The target is a bacterial Roadblock/LAMTOR2 domain-containing protein.

Target sequence: MKKESHKMCDITNMKEDKVELDTILEGLKDELPEFVAAAIAGSDGLTISTLTKDSSVDMSMVGAEFASIVSMVSKAGREINAGKLHSSIFSTDNYHILTSQVGETPFFQIICLRSDGNIGKARYLMGKTEARIKEAIL

Starting minibinder: DEEIEALLKALAIPAKNGGKSIVEFRLPGGRSLLLVYDPLYKDDDDDEKTPPFRIVVFNEDDGSYTYYRAPNLEEFIEAIKEVLEEAKEEAQ

Here is the predicted structure of the unmutated complex.
């Protein structure tokens, strides 16, 4: 054994990281009364952790609907030298969809609230959990 | 530019469902650029041609911010360019 940093990423560590991510999302649900769903996803739209309170909402389909908008905005922002998209809020009649980049990683937090949800509280909680999520992914 | 226009068009996509959009880019020097699209927001000074876009430049260090709006899309695009150039110059 020499310098094997790859041992730190074995299957056992990945399962523990997923459990931690799932725990973080449960905490968000508990603090947000209008919580519908949350996810942690890569820029390609694939989720690595998800939690849905209302099973009638398919979070993978919600994620896909908004992923292309986020991708277009992110690409355009880089092309105009505004840097990476850090966060977004997209509101409709039924939902608020909030995203926030996890540090300098290609991963994002996503929270979906009902339209009467507290966006400000959700933004605050996403900021508080960023470091925990980053540690669990890396 | 065409890239800025494409960005603004993307922000308007959720409005087909009665919605609004806010996106945040982190700028050098501890500031953030927020682009807001809100088709239901109207200022008393706005006329019917005023685009429903707003620019907010937020300073994360002291919590201060500046709002921008423009009477047409061309001036709005120029305002975005000026904000980006100021941020680039301050980072140097």
């Amino acid at each position: 054994m020499k310098k094997e940093s790859h041992k730190m990423c074995d299957i056992t560590n990945m399962k523990e990281d997923k459990v931690e991510l799932d725990t973080i999302l449960e905490g968000l649900k508990d603090e947000l009364p209008e919580f519908v769903a949350a996810a942690i996803a890569g820029s390609d739209g694939l989720t690595i952790s998800t939690l849905t309170k209302d099973s009638s909402v398919d979070m993978s389909m919600v994620g896909a609907e908004f992923a292309s908008i986020v991708s277009m905005v992110s690409k355009a922002g880089r092309e105009i030298n505004a840097g990476k998209l850090h966060s977004s809020i997209f509101s409709t009649d039924n939902y608020h969809i909030l995203t926030s980049q996890v540090g300098e990683t290609p991963f994002f937090q996503i929270i979906c609230l009902r339209s009467d949800g507290n966006i400000g509280k959700a933004r605050y909680l996403m900021g508080k959990t960023e470091a925990r999520i980053k540690e669990a992914i890396l | 530019d065409e890239e800025i226009e494409a960005l603004l068009k993307a922000l308007a996509i959720p409005a087909k469902n009665g919605g609004k959009s806010i996106v945040e880019f982190r700028l050098p020097g501890g500031r953030s650029l927020l682009l807001v699209y809100d088709p239901l927001y109207k200022d008393d000074d706005d006329d019917e041609k005023t685009p429903p876009f707003r620019i907010v430049v937020f300073n994360e260090d002291d919590g201060s911010y500046t709002y921008y709006r423009a009477p047409n899309l061309e001036e709005f695009i120029e305002a975005i360019k000026e904000v980006l150039e100021e941020a680039k110059e301050e980072a140097q």

None of these binders has been made or tested; every structure and outcome is a computed prediction.

Problem: With the starting design as incumbent, is the binder mutant N17E+I22T+E24R+F25Y predicted to bind more strongly or more weakly?

Solution: More weakly. In the binder's first strand, R24 loses glutamate's hydrogen bond to target S87 and brings a positive charge near target R123, a likely penalty. T22 gives up side-chain contact with target I89. Y25 gains a hydrogen bond to the target's V73 backbone, and helical E17 still meets target T92. The starting design stays.

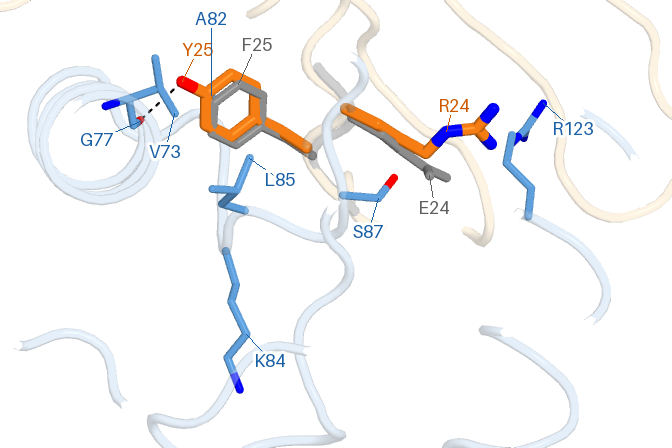
F25Y and E24R near target V73, L85, S87 and R123, with old side chains gray, new ones orange and target residues blue. Dashes in these pictures mark polar contacts in a single prediction; the discussion ignores those that don't recur across predictions.

Problem: Does E24R+L84W weaken or strengthen predicted binding?

Solution: It weakens it greatly, and the complex cannot be modelled reliably. In the incumbent, L84 of the binder's second helix rests against target I80 and A82. Tryptophan may fit poorly there, compounding the charge reversal at binder position 24.

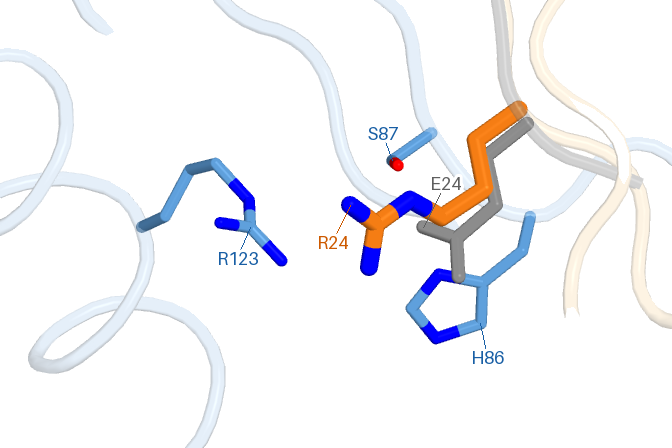
E24R beside target H86, S87 and R123.

Problem: Is modelled binding preserved in I4L+L7V+L11F+E24Q?

Solution: No, it is reduced. Binder Q24 keeps its backbone pairing but loses the side-chain hydrogen bond to target S87, suggesting that an amide cannot replace the acid. In the binder's first helix, L4 still meets target I80, V7 trades target V73 for M72, and F11 reaches target F90. Binder I13 and P14 lose target I69.

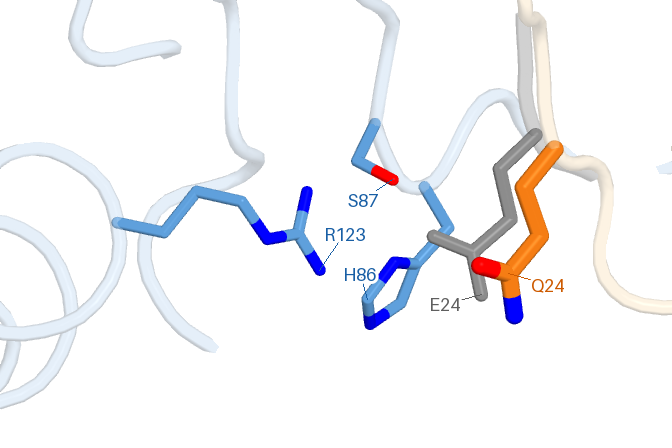
E24Q beside target H86, S87 and R123.

Problem: Is S21M+E24M bad news for predicted binding?

Solution: Yes, it suffers badly. In the binder's first strand, M21 touches target F90 just as serine does, while nonpolar M24 cannot reproduce glutamate's hydrogen bond to target S87. That loss may contribute, as may binder V23 leaving target L85.

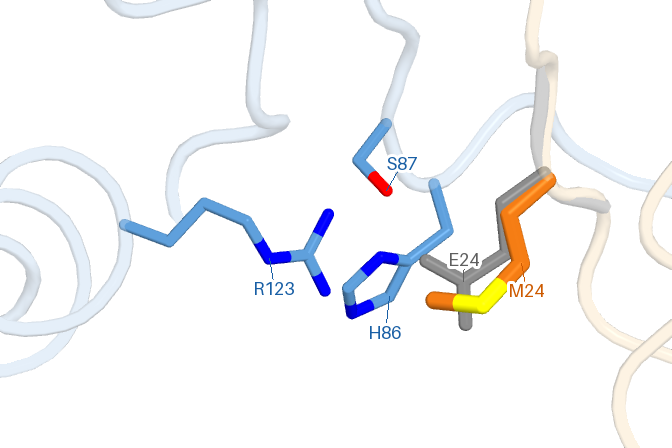
E24M beside target H86, S87 and R123.

Problem: Is G19P+E24M+L27S+L84A a stronger or weaker binder than the incumbent in the model?

Solution: Much weaker. Binder M24 retains only backbone pairing, and A84 is too short to keep leucine's hold on target I80 and A82. Loop residue P19 settles against target T92, while strand residue S27 only grazes target A82 and G83. Lost side-chain contact at both 24 and 84 plausibly outweighs the proline's gain.

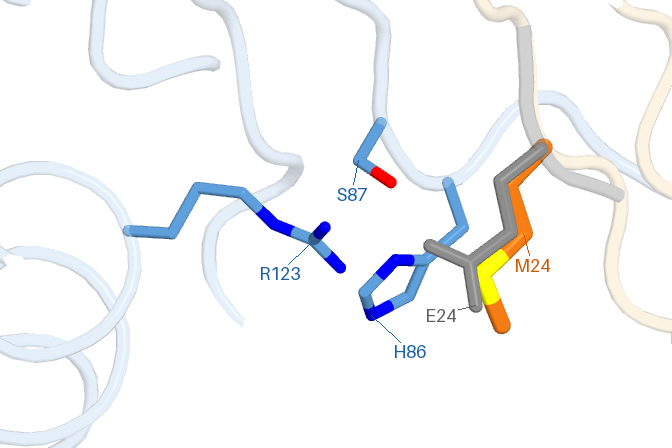
E24M with target H86, S87 and R123.

Problem: Does E3L+K20N+E24Y+Y68K weaken or strengthen computed binding?

Solution: It weakens it. Binder Y24 lies against target S87, I89 and R123, but the side-chain hydrogen bond to S87 is gone, and added bulk seems a poor replacement. Helical L3 loosens from target E79, strand residue N20 keeps its backbone bond to target S91, and binder position 68 stays off the interface.

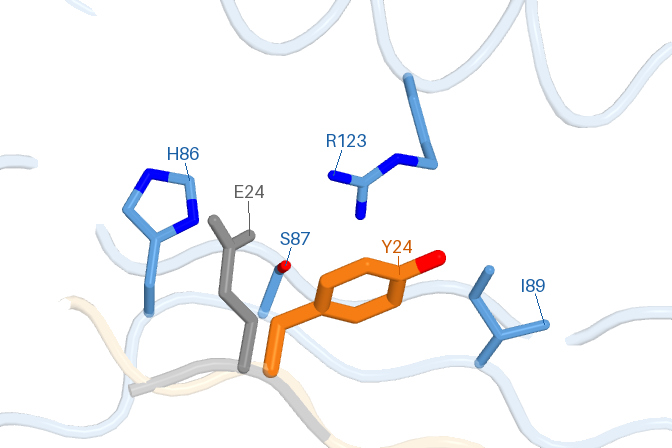
E24Y beside target H86, S87, I89 and R123.

Problem: Is binding expected to be preserved in L11E+L84N?

Solution: No, it falls sharply, with no trustworthy model of the complex. In the incumbent, binder L11 brushes target V73 and binder L84 meets target I80 and A82. Putting charged or polar groups beside these nonpolar residues probably costs hydration with little in return.

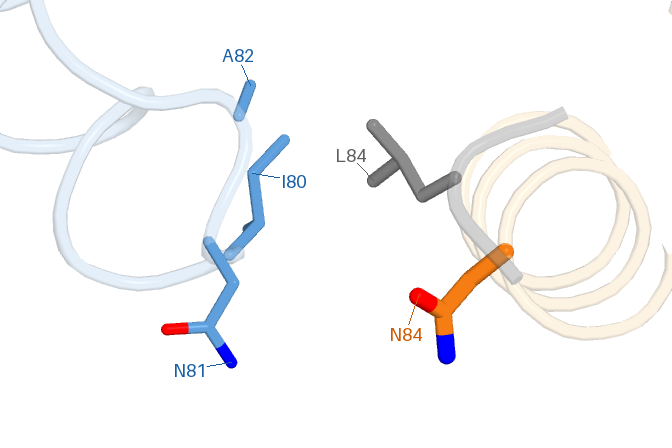
L84N overlaid on the incumbent's pose, near target I80, N81 and A82.

Problem: Is L7V+L11E+I22E+R26Y bad news for modelled binding?

Solution: Yes, very bad, and the binder's placement becomes uncertain. The substitutions shorten the side chain facing target V73 and A76, put acids where leucine and isoleucine meet target V73 and I89, and remove the strand arginine that hydrogen-bonds to target H86. Any of these could contribute.

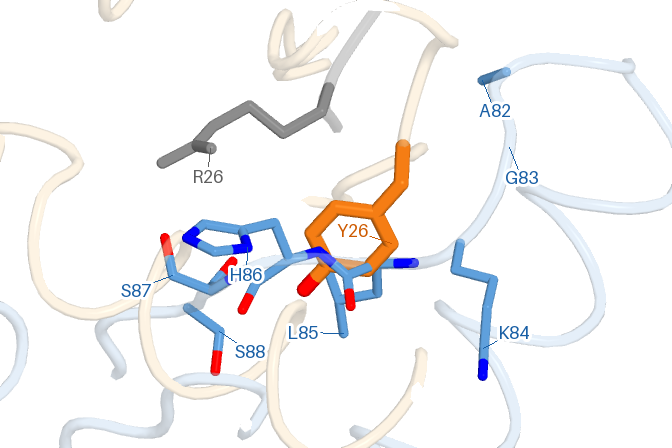
R26Y overlaid on the incumbent's pose, near target K84, L85, H86 and S87.

Problem: Is S21E+L84I predicted to be a stronger or weaker binder than the incumbent?

Solution: Much weaker, with no dependable bound structure. Binder E21 would put a charge beside target F90. Binder I84 remains nonpolar, but branching near the backbone may spoil the fit against target I80 and A82. The two effects cannot be separated.

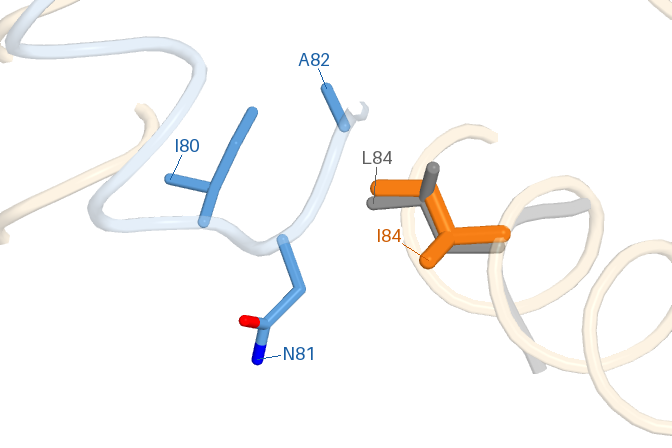
L84I near target I80, N81 and A82.

Problem: Does E3D+I13M+K20R+F25L weaken or strengthen predicted binding?

Solution: It weakens it severely. Binder F25 spans target G77, A82, K84 and L85, whereas leucine reaches only L85, suggesting that this hollow needs a broad ring. In the binder's first helix, M13 loses target I69, and D3 meets target K75 but sits near the like-charged E79. Binder R20 keeps the backbone bond to target S91.

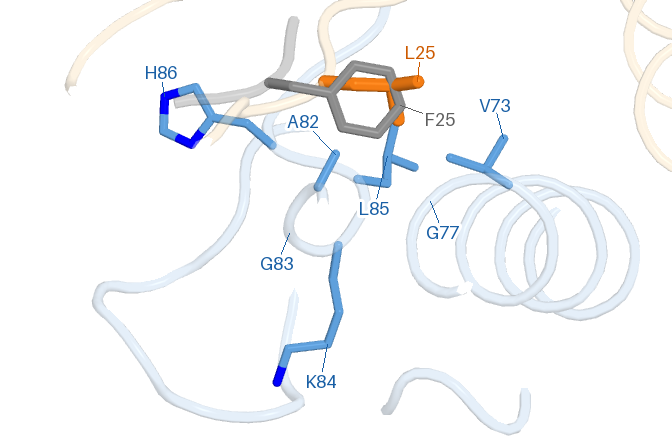
F25L near target G77, A82, K84 and L85.

Problem: Is computed binding preserved in K20R+V23T+F76L+V83I?

Solution: No, it is greatly reduced. Binder V23 points from the first strand at target V73, L85 and F90. Threonine is similar in size but makes only glancing contact, and its hydroxyl probably suits this oily patch poorly. Binder R20 adds contact with target S91. Binder positions 76 and 83, in the second helix, lie off the interface, though they could affect the fold.

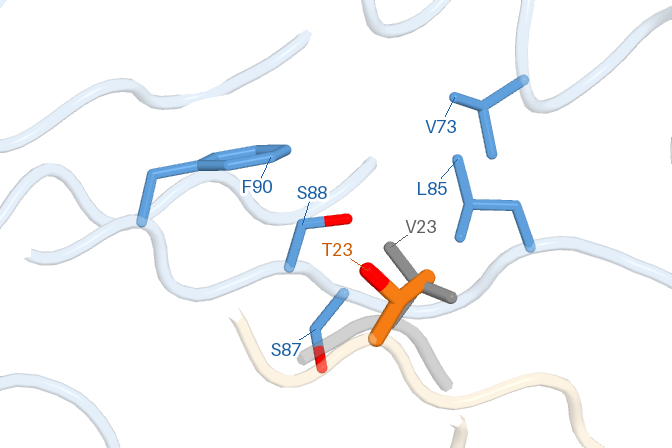
V23T near target V73, L85 and F90.

Problem: Is G19L+K20Y+I22T+L84W bad news for predicted binding?

Solution: Yes, it drops steeply. Binder W84 hydrogen-bonds to the target's N81 backbone and lies along the N81–G83 loop, but leaves target I80. Binder T22 loses side-chain contact with target I89, L19 only skims the target, and Y20 stays paired with target S91. The new polar contacts apparently cannot repay the lost nonpolar ones.

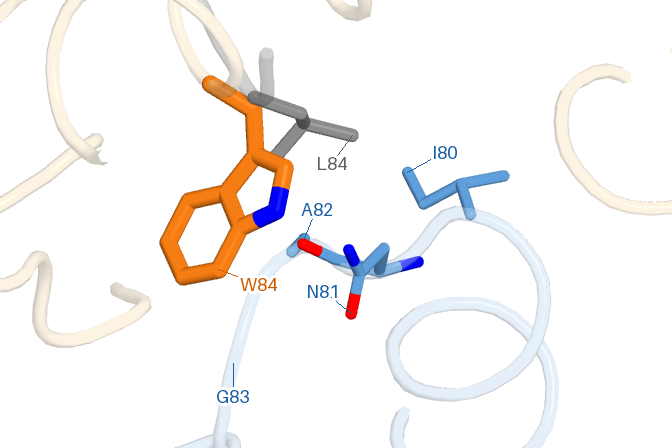
L84W near target I80, N81, A82 and G83.

Problem: Is L7I+V23F a stronger or weaker binder than the incumbent in the model?

Solution: Much stronger. Binder F23 keeps valine's contacts with target V73, L85 and F90 and extends to S88, while binder I7 holds target V73 and A76 as leucine does. The ring probably fills the space between the target's helix and strand more completely, though neither substitution is tried alone. Both are carried forward in the new incumbent.

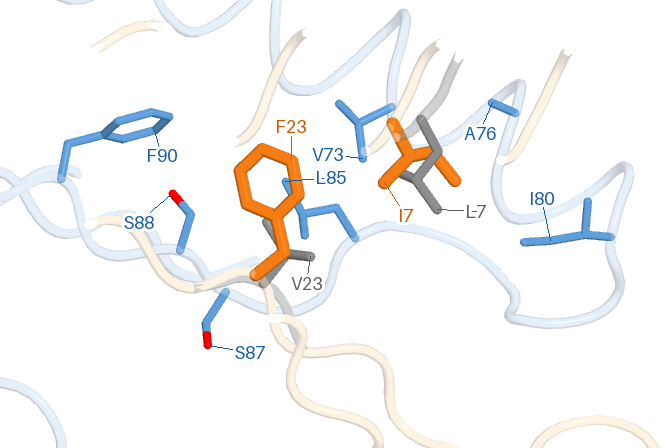
V23F and L7I near target V73, A76, L85, S88 and F90.

Problem: Does A10E+L11I+K20Q+L84T weaken or strengthen modelled binding relative to this incumbent?

Solution: It weakens it greatly. Binder T84 hydrogen-bonds to the target's I80 backbone but loses leucine's nonpolar contact with that residue. In the first helix, E10 brings a charge against target M72, and I11 reaches target V73 as I7 loses it. Binder Q20 keeps its backbone bond. Polar groups on nonpolar surface are a likely cause.

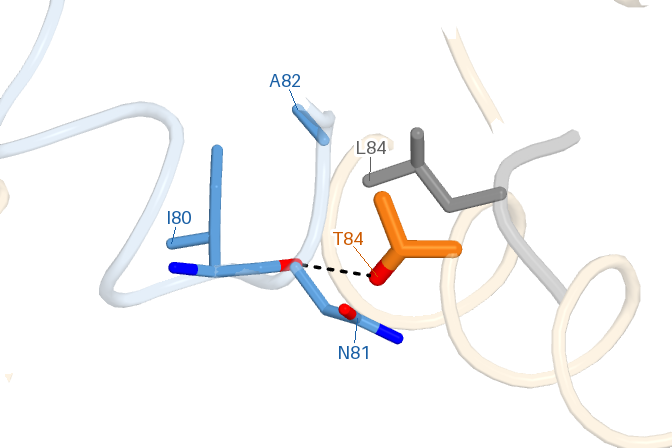
L84T near target I80, N81 and A82.

Problem: Is predicted binding preserved in F23R+R26F?

Solution: No, it is far weaker, and no reliable complex emerges. Binder R23 would push a charge among target V73, L85 and F90, while F26 cannot make arginine's hydrogen bond to target H86. Both seem badly matched to their surroundings.

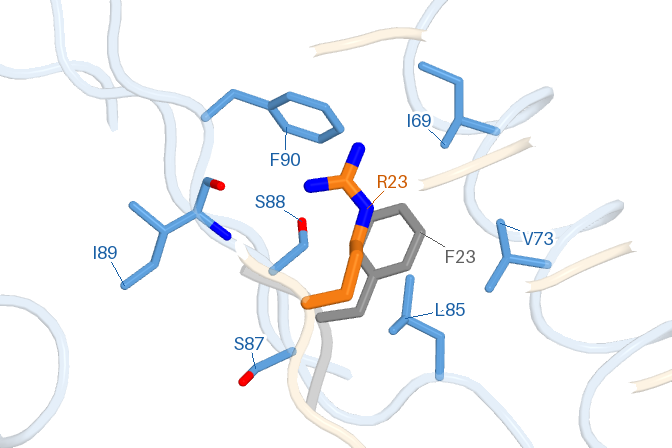
F23R overlaid on the incumbent's pose, near target V73, L85, S88 and F90.

Problem: Is F23Y+R26L bad news for computed binding?

Solution: Yes, it suffers. Binder Y23 keeps the ring's contacts and adds target I69, but its hydroxyl finds no hydrogen-bond partner on the target. Binder L26 still touches target H86 without hydrogen-bonding to it. Either change could explain the decline.

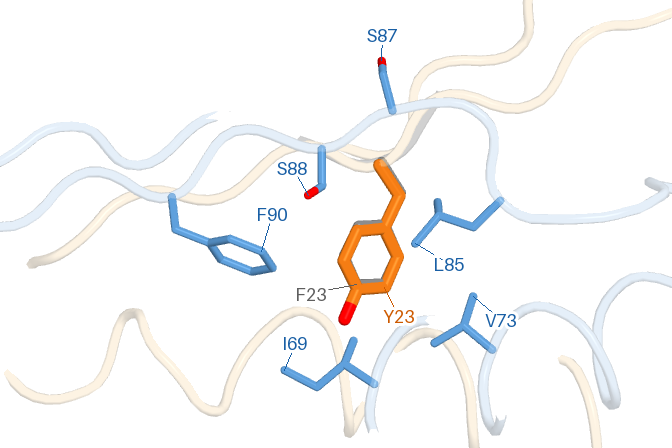
F23Y near target I69, V73, L85, S88 and F90.

Problem: Is P14Y+K20H+S21I+F25Y expected to be a stronger or weaker binder than the incumbent?

Solution: Much weaker. Binder Y25 again hydrogen-bonds to the target's V73 backbone, helical Y14 and strand residue I21 both stay against target F90, and H20 adds contact with target S91. Binder I22 and E24 loosen from target I89 and S87, but the contacts do not clearly explain so large a drop.

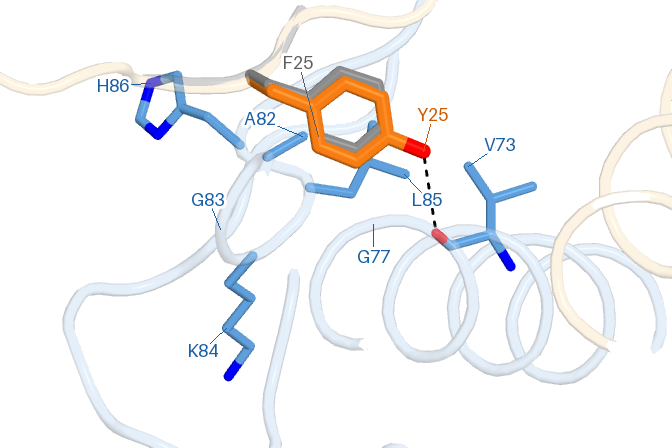
F25Y near target V73, G77, A82, K84 and L85.

Problem: Does A6I+A10I+D44P+F58I weaken or strengthen predicted binding?

Solution: It strengthens it. In the binder's first helix, A10 only brushes the target, whereas I10 sits firmly against target M72 and V73, a plausible source of the gain. Binder I6 merely grazes target A76. Loop residue P44 and strand residue I58 make no lasting target contact, though indirect effects remain possible. All four substitutions are kept.

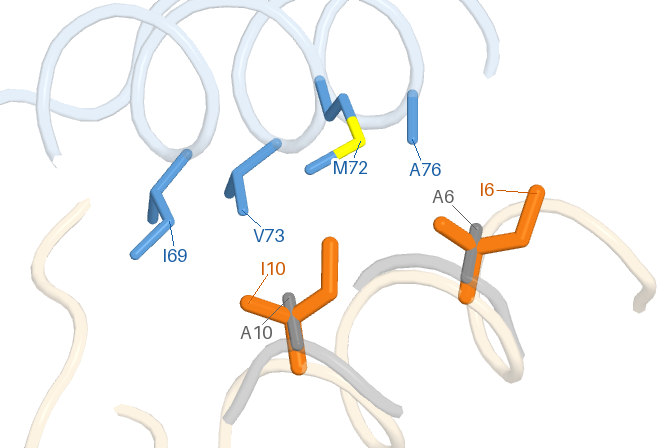
A10I and A6I near target I69, M72, V73 and A76.

This mutant is the best overall. It differs from the start by A6I+L7I+A10I+V23F+D44P+F58I, has a confidently modelled interface, and is predicted to bind much more strongly.

Final sequence: DEEIEIILKILAIPAKNGGKSIFEFRLPGGRSLLLVYDPLYKDPDDDEKTPPFRIVVINEDDGSYTYYRAPNLEEFIEAIKEVLEEAKEEAQ

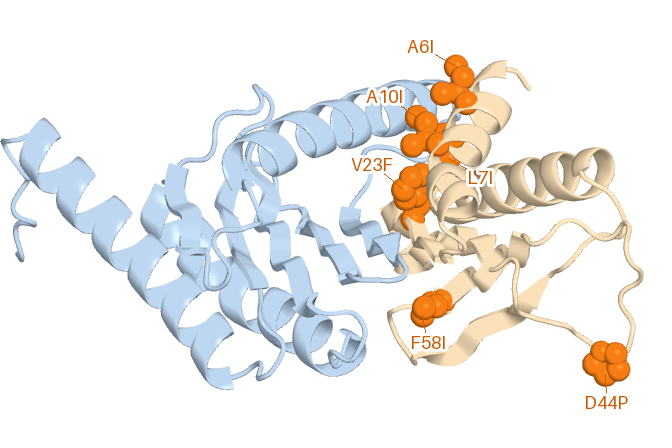
The whole final complex, with the target pale blue, the binder pale orange and side chains that differ from the start as orange spheres.

The predictions favor a binder that pairs a strand with the target's H86–S91 edge, through the backbone at binder positions 20, 22 and 24, and covers the neighboring helix with nonpolar side chains. Phenylalanine suits binder position 23, against target V73, L85, S88 and F90, and position 25, against target V73, A82, K84 and L85. Isoleucines at binder positions 4, 7 and 10 cover target M72, V73, A76 and I80, another at 22 meets target I89, and leucine at 84 holds target I80 and A82.

The favored polar residues are binder E24, which hydrogen-bonds to target S87 and forms a salt bridge with target R123 in the final model, and binder R26, which hydrogen-bonds to target H86.

The predictions argue against replacing binder E24, R26 or L84, shrinking F25, adding hydroxyls at 22, 23 or 25, or placing charges against the target's nonpolar patch. Because every mutant combines substitutions, these preferences are inferred from patterns rather than established for single positions.